# Nanobody binding to flagellar assembly factor FliW

The target is flagellar assembly factor FliW from Desulfovibrionaceae.

Target sequence: MTRLGEREISTDAILHFPRGLVGLEDKRVFTLLPVREGDSPFLLLQCVTDPGLGLLVADPYSFLDDYDVKIENPDRKALKVGNIRQLAILVTVTIPQDKPEDTTLNLQGPIVINTETKIGLQIPQTEAGYPTHFRPIGS

Starting nanobody, numbered sequentially along the chain: QLQLVESGGGLVQAGGSLRLSCTASGSYFIGGWFRQGPGKEREFVAVINNSGGRKYYVDSVKGRFTISRDNAKNTLYLQMNSLKSEDTAVYYCAAFRLDGPSVKVYWGKGTRVTVSS

This is the structural model for those sequences.
Amino acid sequence: MTRLGEREISTDAILHFPRGLVGLEDKRVFTLLPVREGDSPFLLLQCVTDPGLGLLVADPYSFLDDYDVKIENPDRKALKVGNIRQLAILVTVTIPQDKPEDTTLNLQGPIVINTETKIGLQIPQTEAGYPTHFRPIGS
Amino acid sequence: QLQLVESGGGLVQAGGSLRLSCTASGSYFIGGWFRQGPGKEREFVAVINNSGGRKYYVDSVKGRFTISRDNAKNTLYLQMNSLKSEDTAVYYCAAFRLDGPSVKVYWGKGTRVTVSS
């Protein structure tokens, strides 16, 4: 099974974001850490140069059958894509403190990671009409 | 609660070398070194992943500093070669550990490195 974003990402990686993330353009070195024991669609994207900064992220394909991320040639070049199978996709997650059923995913701002080069980019999908607050539990 | 203890700091002449050690009371996932120079904010120096296969350095120390770890001893190292006066700082060990549902970052108390010209 080979599709964009299907590649698993090792939690023992150090990842380089040459453009940072949207709103965090000066934070360029991250790692992925497990949030809990066992299989989980959630990971922590932890800035390693600023230890107070971590973002909860998820594999959107754990919640969606169809999520099409467009990656234009400049971004494919920046990711140093040799093969589309190298790419993994994560989205940021918000879990309200007292209402986990109100968890939302930002499908408009996927984070694309080349699992071989360890380069990541956040690539806004503004034309596709994806929501910024998709509720996977309340579908 | 993870405890971190740094050692190996001291006074050294420019061009010299020091090796810092940081012994943890238990295991951790990501290890790191940060430093705080006189009148400056604490800044990133180096990090190493759990296996030791991935390392990252701030540009100013690349080629001069080497981070390593010995997981059997829960110990993190920073080999500092070709030291410059601008490397003078208190060096802090950091450990990223998964504690329950979140990652916590633990800090040592620091070890002072003074590089004389």

All structures and effects described here come from a prediction model, not from measurement, and real binding may differ.

## Around the target's Leu33 and Asp12

Round 1 makes Phe29→Leu/Tyr56→Gly/Gly100→Ala/Val103→Ile in the starting nanobody, our parent. Phe29 rests on target Leu33, Tyr56 on His16 and Val29, and Val103 on Leu33 and Leu44, while Gly100 grazes Val35. The variant is predicted to bind worse. The model cannot place it reliably; losing the Tyr56 ring is one plausible cause.

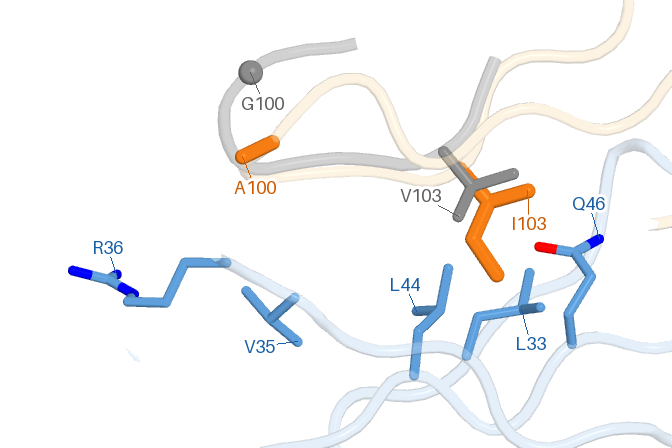
Val103→Ile and Gly100→Ala, overlaid on the parent's pose, with old side chains gray, new ones orange, and target residues including Leu33, Val35 and Leu44 blue. Throughout, dashed lines are the polar contacts of just the one model drawn; the text follows the consensus of the predictions, so the two can differ.

Round 2 tries Phe29→Gly/Asn49→Thr/Asn50→Ser/Val105→Thr. Asn49 and the backbone of Asn50 hydrogen-bond to target Asp12, while Phe29 meets Leu33 and Val105 meets Pro51. Predicted affinity decreases. No dependable complex emerges to show which substitution matters.

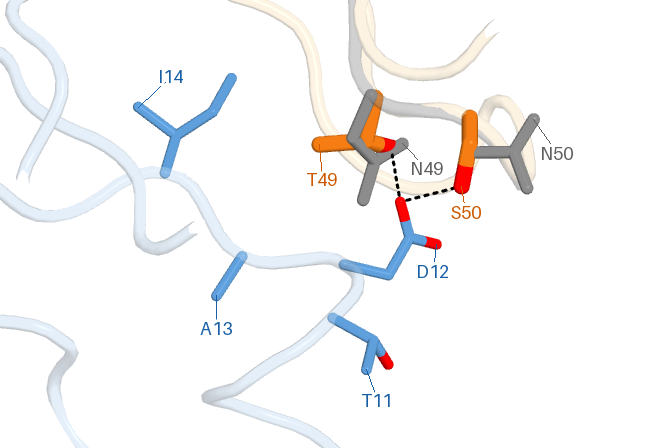
Asn49→Thr and Asn50→Ser beside target Asp12, Ala13 and Ile14.

In round 3, Ile30→Ser/Leu98→Trp/Gly100→Tyr/Val103→Ile alters contacts with target Thr31 (from Ile30), Pro34 and Val35 (Leu98), Val35 lightly (Gly100), and Leu33 and Leu44 (Val103). The predicted effect is negative. The pose is uncertain, though two new aromatics might crowd the binder's loop.

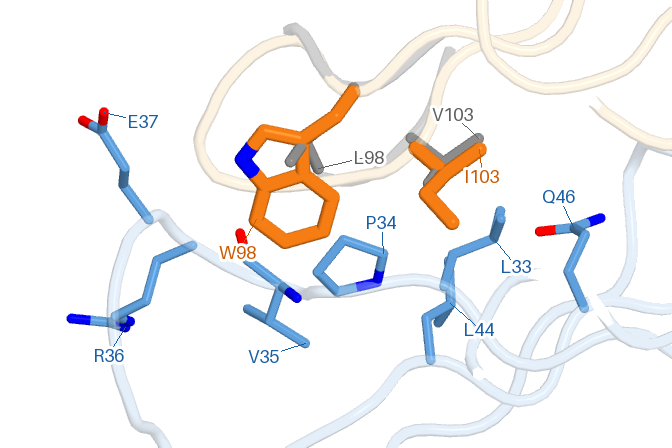
Val103→Ile and Leu98→Trp on the parent's pose, near target Leu33, Pro34, Val35 and Leu44.

Round 4 brings Ile30→Ser/Ile48→Tyr/Ser51→Asn/Pro101→Arg. Ile30 lies against target Thr31, Ser51 hydrogen-bonds to Asp12, and Ile48 and Pro101 just reach Ile14 and Val35, respectively. By the model, binding is less likely. Placement is unresolved, but arginine may be a poor neighbour for the target's nonpolar Val35.

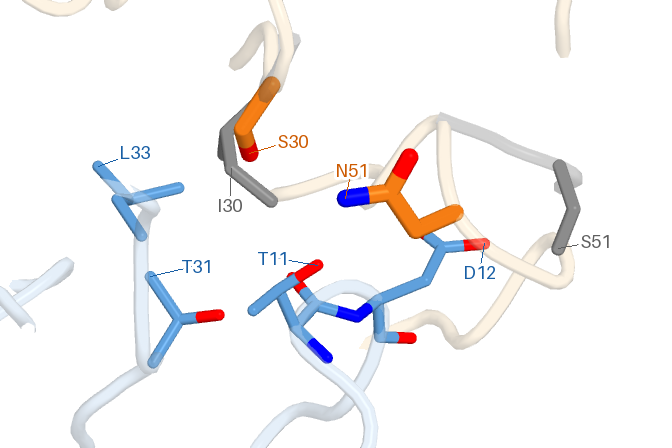
Ser51→Asn and Ile30→Ser on the parent's pose, with target Asp12 and Thr31.

Round 5, Asn49→Tyr/Asn50→Arg/Val105→Ile, replaces both asparagines bonded to target Asp12 and the valine on Pro51. This design is predicted to bind worse. It finds no clear pose, suggesting that a positive charge near the target's aspartate is not enough to offset the added bulk.

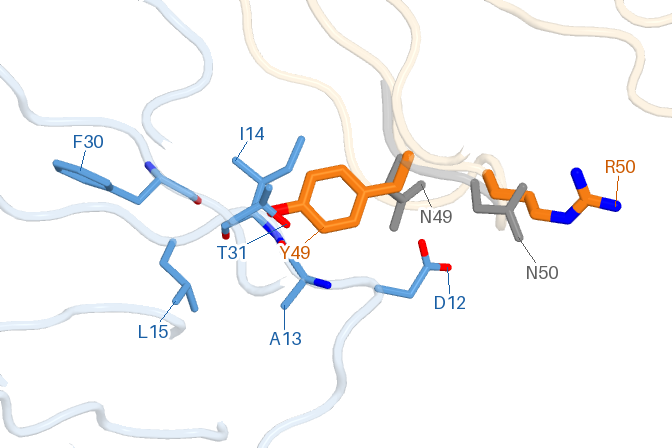
Asn49→Tyr and Asn50→Arg on the parent's pose, around target Asp12, Ala13 and Ile14.

## The target's Pro51 patch and its neighbours

Round 6 introduces Ile30→Leu/Phe96→Val/Leu98→Val. Phe96 spans target Gln46, Val48 and Pro51; Ile30 touches Thr31, and Leu98 touches Pro34 and Val35. Predicted affinity falls. The geometry is unreliable, but valine probably covers less of the patch than the Phe96 ring.

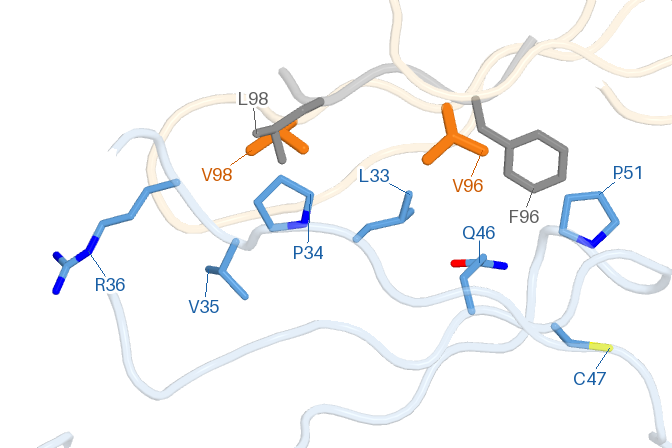
Phe96→Val and Leu98→Val with target Pro34, Val35, Gln46 and Pro51.

Round 7 combines Phe29→Asp/Phe96→Val/Leu98→Val/Val105→Thr, revisiting those Phe96 and Leu98 contacts along with Phe29 on target Leu33 and Val105 on Pro51. The predicted effect is negative. The model offers no trustworthy arrangement, and removing Phe96 remains a suspect.

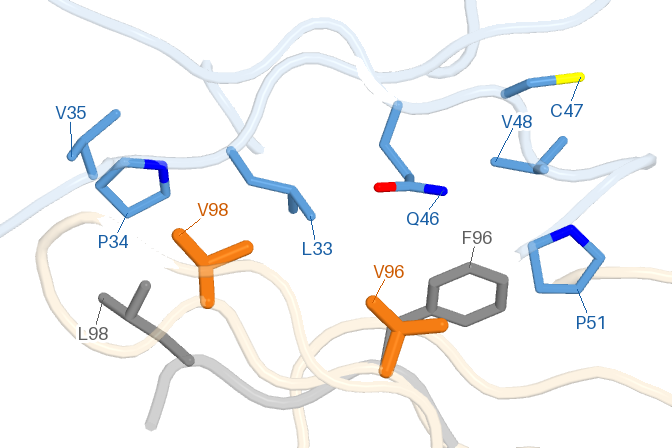
Phe96→Val and Leu98→Val on the parent's pose, facing target Val35, Val48 and Pro51.

With Asn49→Tyr/Ser51→His/Tyr56→Phe/Val105→Phe, round 8 changes two hydrogen-bond partners of target Asp12, the ring on His16 and Val29, and the valine on Pro51. The model finds this variant less likely to bind. Its position is uncertain; large rings may fit poorly around the target's Asp12.

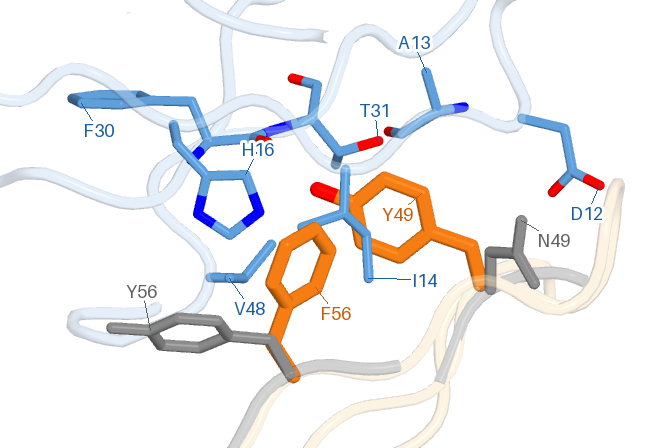
Tyr56→Phe and Asn49→Tyr on the parent's pose, near target Asp12, Ile14 and His16.

Round 9 makes Phe29→Asn/Asn49→Thr/Phe96→Val/Val105→Thr. Phe29 contacts target Leu33, Asn49 bonds to Asp12, and Phe96 and Val105 share Pro51. Binding is predicted to be worse. Like the earlier Phe96→Val designs, this one cannot be placed with confidence, although none isolates that substitution.

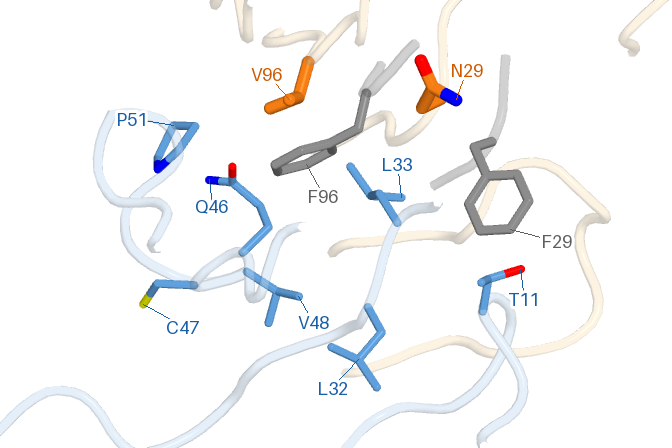
Phe96→Val and Phe29→Asn with target Leu33, Gln46, Val48 and Pro51.

Round 10 tests Phe29→Gln/Asn50→His/Ser51→Tyr/Val105→Leu. Asn50 and Ser51 bond to target Asp12, with Phe29 on Leu33 and Val105 on Pro51. Predicted affinity decreases, so the starting design remains the parent. Without a reliable pose, the loss of serine's short, hydrogen-bonding side chain is only a possible explanation.

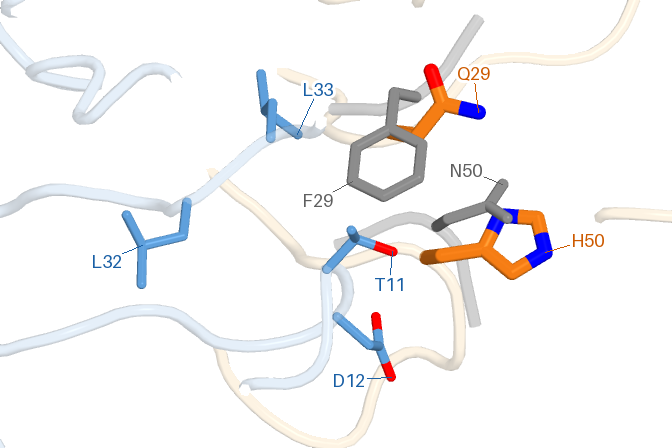
Phe29→Gln and Asn50→His near target Leu33 and Asp12.

## The target's Val35 and His16 surfaces

Round 11 makes Asn49→Thr/Leu98→Val/Pro101→Phe. Asn49 bonds to the side chain and backbone of target Asp12, Leu98 covers Pro34 and Val35, and Pro101 only brushes Val35. The variant is predicted to bind far better and becomes the parent.

Phe101 now reaches target Val35, Phe42, Leu56 and Ile95, while Val98 settles against Leu33, Val35 and Leu44. Binder Thr49 keeps the bond to Asp12's side chain, loses the one to its backbone, and adds contact with target Ala13 and Ile14. Elsewhere, binder Ile30 gains target Leu33 and Arg54 leaves Ile14. Burying a ring in a hydrophobic cluster is the likeliest source of the gain, though the three substitutions come together.

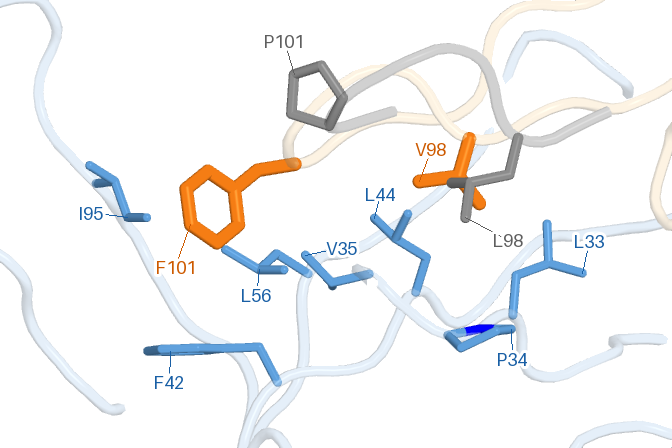
Leu98→Val and Pro101→Phe among target Leu33, Val35, Phe42, Leu44, Leu56 and Ile95.

Round 12 applies Arg54→Gly/Tyr56→Arg/Gly100→Ala/Val103→Asp. Arg54 sits near the like-charged target Lys118, Tyr56 covers His16 and Val29, Gly100 skims Val35, and Val103 meets Leu33, Leu44 and Gln46. Predicted affinity decreases sharply. No convincing pose remains. A carboxylate against leucines and the loss of the tyrosine ring could both outweigh any relief of charge repulsion.

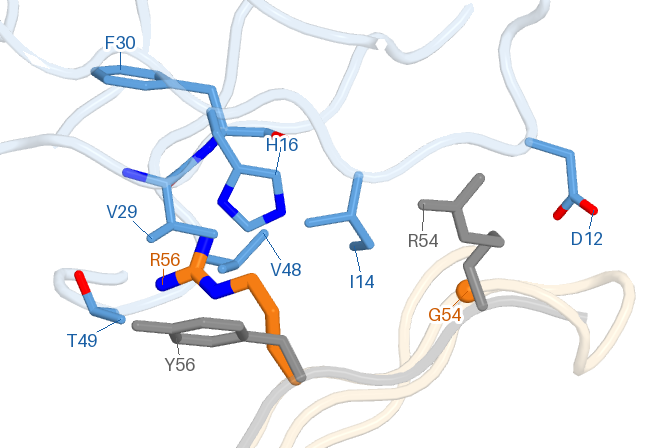
Tyr56→Arg and Arg54→Gly on the parent's pose, near target Ile14, His16 and Val29.

Round 13 is Phe29→Tyr/Tyr56→Glu/Val98→Ile/Gly100→Ala. In this parent, Phe29 touches target Leu33 and Pro34, Tyr56 touches His16 and Val29, Val98 touches Leu33, Val35 and Leu44, and Gly100 grazes Val35. The predicted effect is strongly negative. Tyr29 and Ala100 retain their contacts and Ile98 adds target Pro34, but Glu56 keeps only Val29. Lost aromatic packing against target His16 is the most apparent explanation, though alanine might also strain a loop that needs glycine's flexibility.

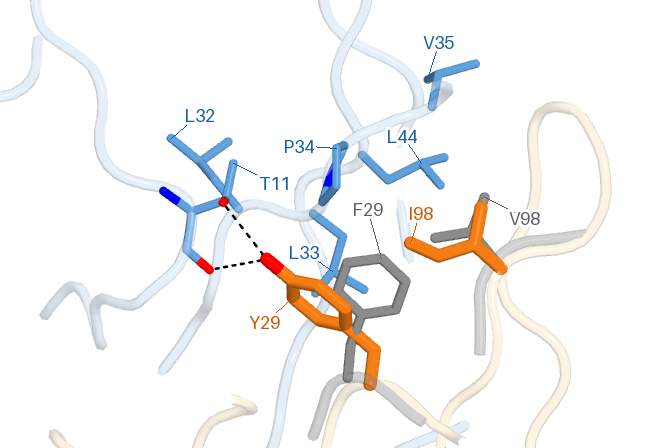
Val98→Ile and Phe29→Tyr with target Leu33, Pro34, Val35 and Leu44.

Round 14 tries Phe29→Glu/Phe96→Ile/Phe101→Gly. The first ring lies on target Leu33 and Pro34, the second on Gln46 and Pro51, and the third in the Phe42 cluster. By the model, the variant is far less likely to bind. Glu29 keeps only Leu33 and Ile96 keeps both partners, but Gly101 scarcely reaches Val35. Binder Val98 loses target Leu44 and Val103 loses Gln46, while binder Phe34 gains target Thr49 and Arg54 regains Ile14. Vacating the hydrophobic cluster probably does most of the damage.

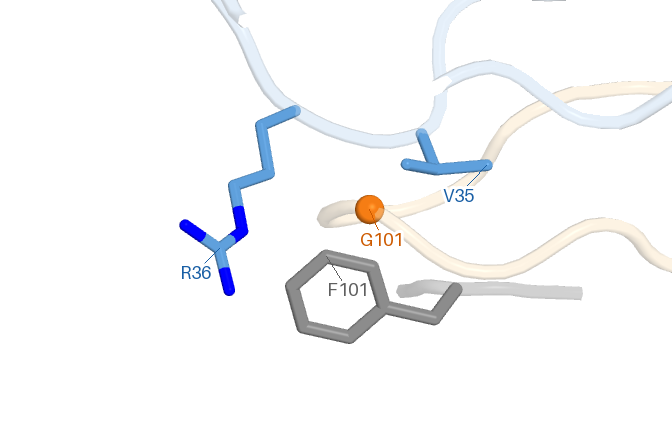
Phe101→Gly near target Val35 and Arg36, with the parent laid onto the variant's pose.

## The target's Asp12 loop and Lys118

Round 15 introduces Phe29→Gln/Gly53→Ser/Arg54→Ser/Val105→Thr. Phe29 rests on target Leu33 and Pro34, Gly53 has no consistent partner, Arg54 lies near Lys118, and Val105 touches Pro51. Predicted affinity increases, and this design becomes the parent.

Both new serines hydrogen-bond to the backbone of target Asp12, and Ser53 also bonds to its side chain. Gln29 retains Leu33 and Thr105 retains Pro51. Binder Phe34 gains target Thr49 and Phe96 gains Val48, while Val103 loses Leu33. The added hydrogen bonds and the removal of a positive charge beside Lys118 plausibly both help, but their shares cannot be separated.

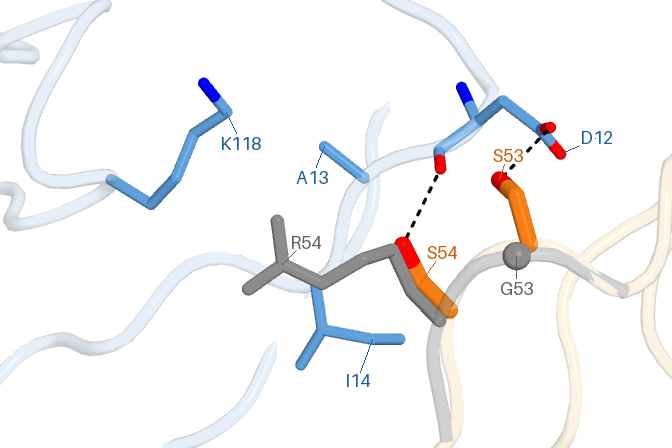
Arg54→Ser and Gly53→Ser with target Asp12, Ala13, Ile14 and Lys118.

Round 16 makes Ser54→Trp/Tyr56→Phe/Phe96→Tyr/Val98→Ile. Ser54 bonds to the target's Asp12 backbone; Tyr56 covers His16 and Val29; Phe96 spans Gln46, Val48 and Pro51; and Val98 meets Leu33, Val35 and Leu44. The variant is predicted to bind worse, and the parent stays.

Trp54 spreads over target Asp12, Ala13, Ile14 and Lys118. Phe56 adds target Thr49, Tyr96 bonds to the Val48 backbone, and Ile98 trades Val35 for Pro34. However, binder positions 53 and 54 lose their bonds to Asp12, and Val103 loses target Leu44. The tryptophan probably disrupts a polar network worth more than the added packing.

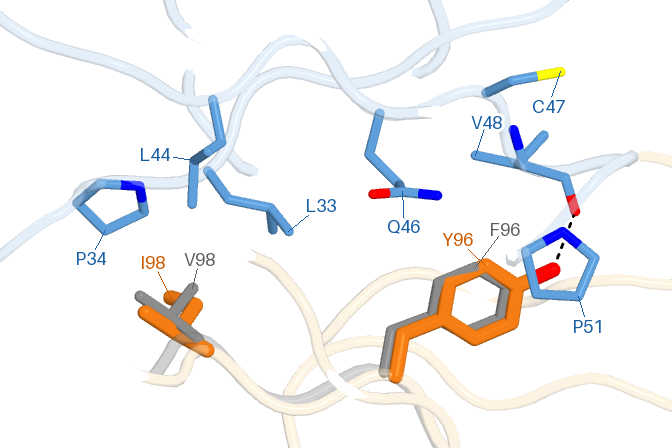
Phe96→Tyr and Val98→Ile with target Leu33, Pro34, Leu44, Val48 and Pro51.

## The whole interface

The best design comes from round 15 and carries Phe29→Gln/Asn49→Thr/Gly53→Ser/Arg54→Ser/Leu98→Val/Pro101→Phe/Val105→Thr. Its interface is confidently modelled, and it is predicted to bind far better than the starting nanobody.

Final sequence: QLQLVESGGGLVQAGGSLRLSCTASGSYQIGGWFRQGPGKEREFVAVITNSGSSKYYVDSVKGRFTISRDNAKNTLYLQMNSLKSEDTAVYYCAAFRVDGFSVKTYWGKGTRVTVSS

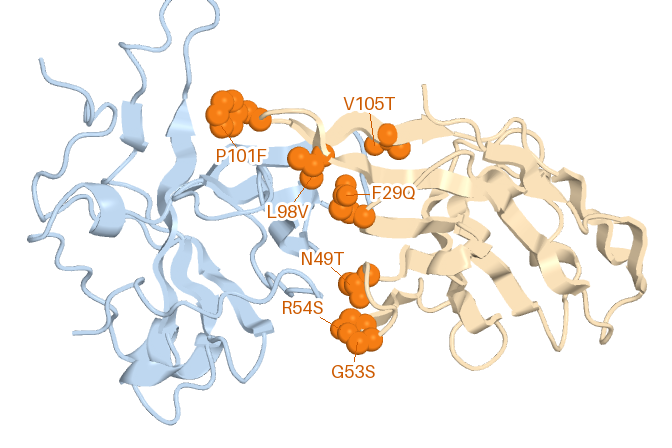
The final complex, with the target pale blue, the binder pale orange, and side chains that differ from the start as orange spheres.

The predictions favor a large hydrophobic ring at binder position 101, reaching target Val35, Phe42, Leu56 and Ile95, supported by compact nonpolar residues at 98 and 103 against Leu44. Around target Asp12 they favor small polar residues, as in the binder's Thr49, Ser51, Ser53 and Ser54. They also favor keeping the binder's Tyr56 against target His16 and Val29, and its Phe96 against Gln46, Val48 and Pro51. Binder positions 29 and 105 can accept neutral polar side chains.

The model appears to disfavor bulky residues around target Asp12, a positive charge beside target Lys118, charges at binder positions 56 and 103, and removal of the rings at 56, 96 or 101. Each preference is inferred from combined substitutions, and several of those retained also occur in designs predicted to bind worse, so they are best applied as a set.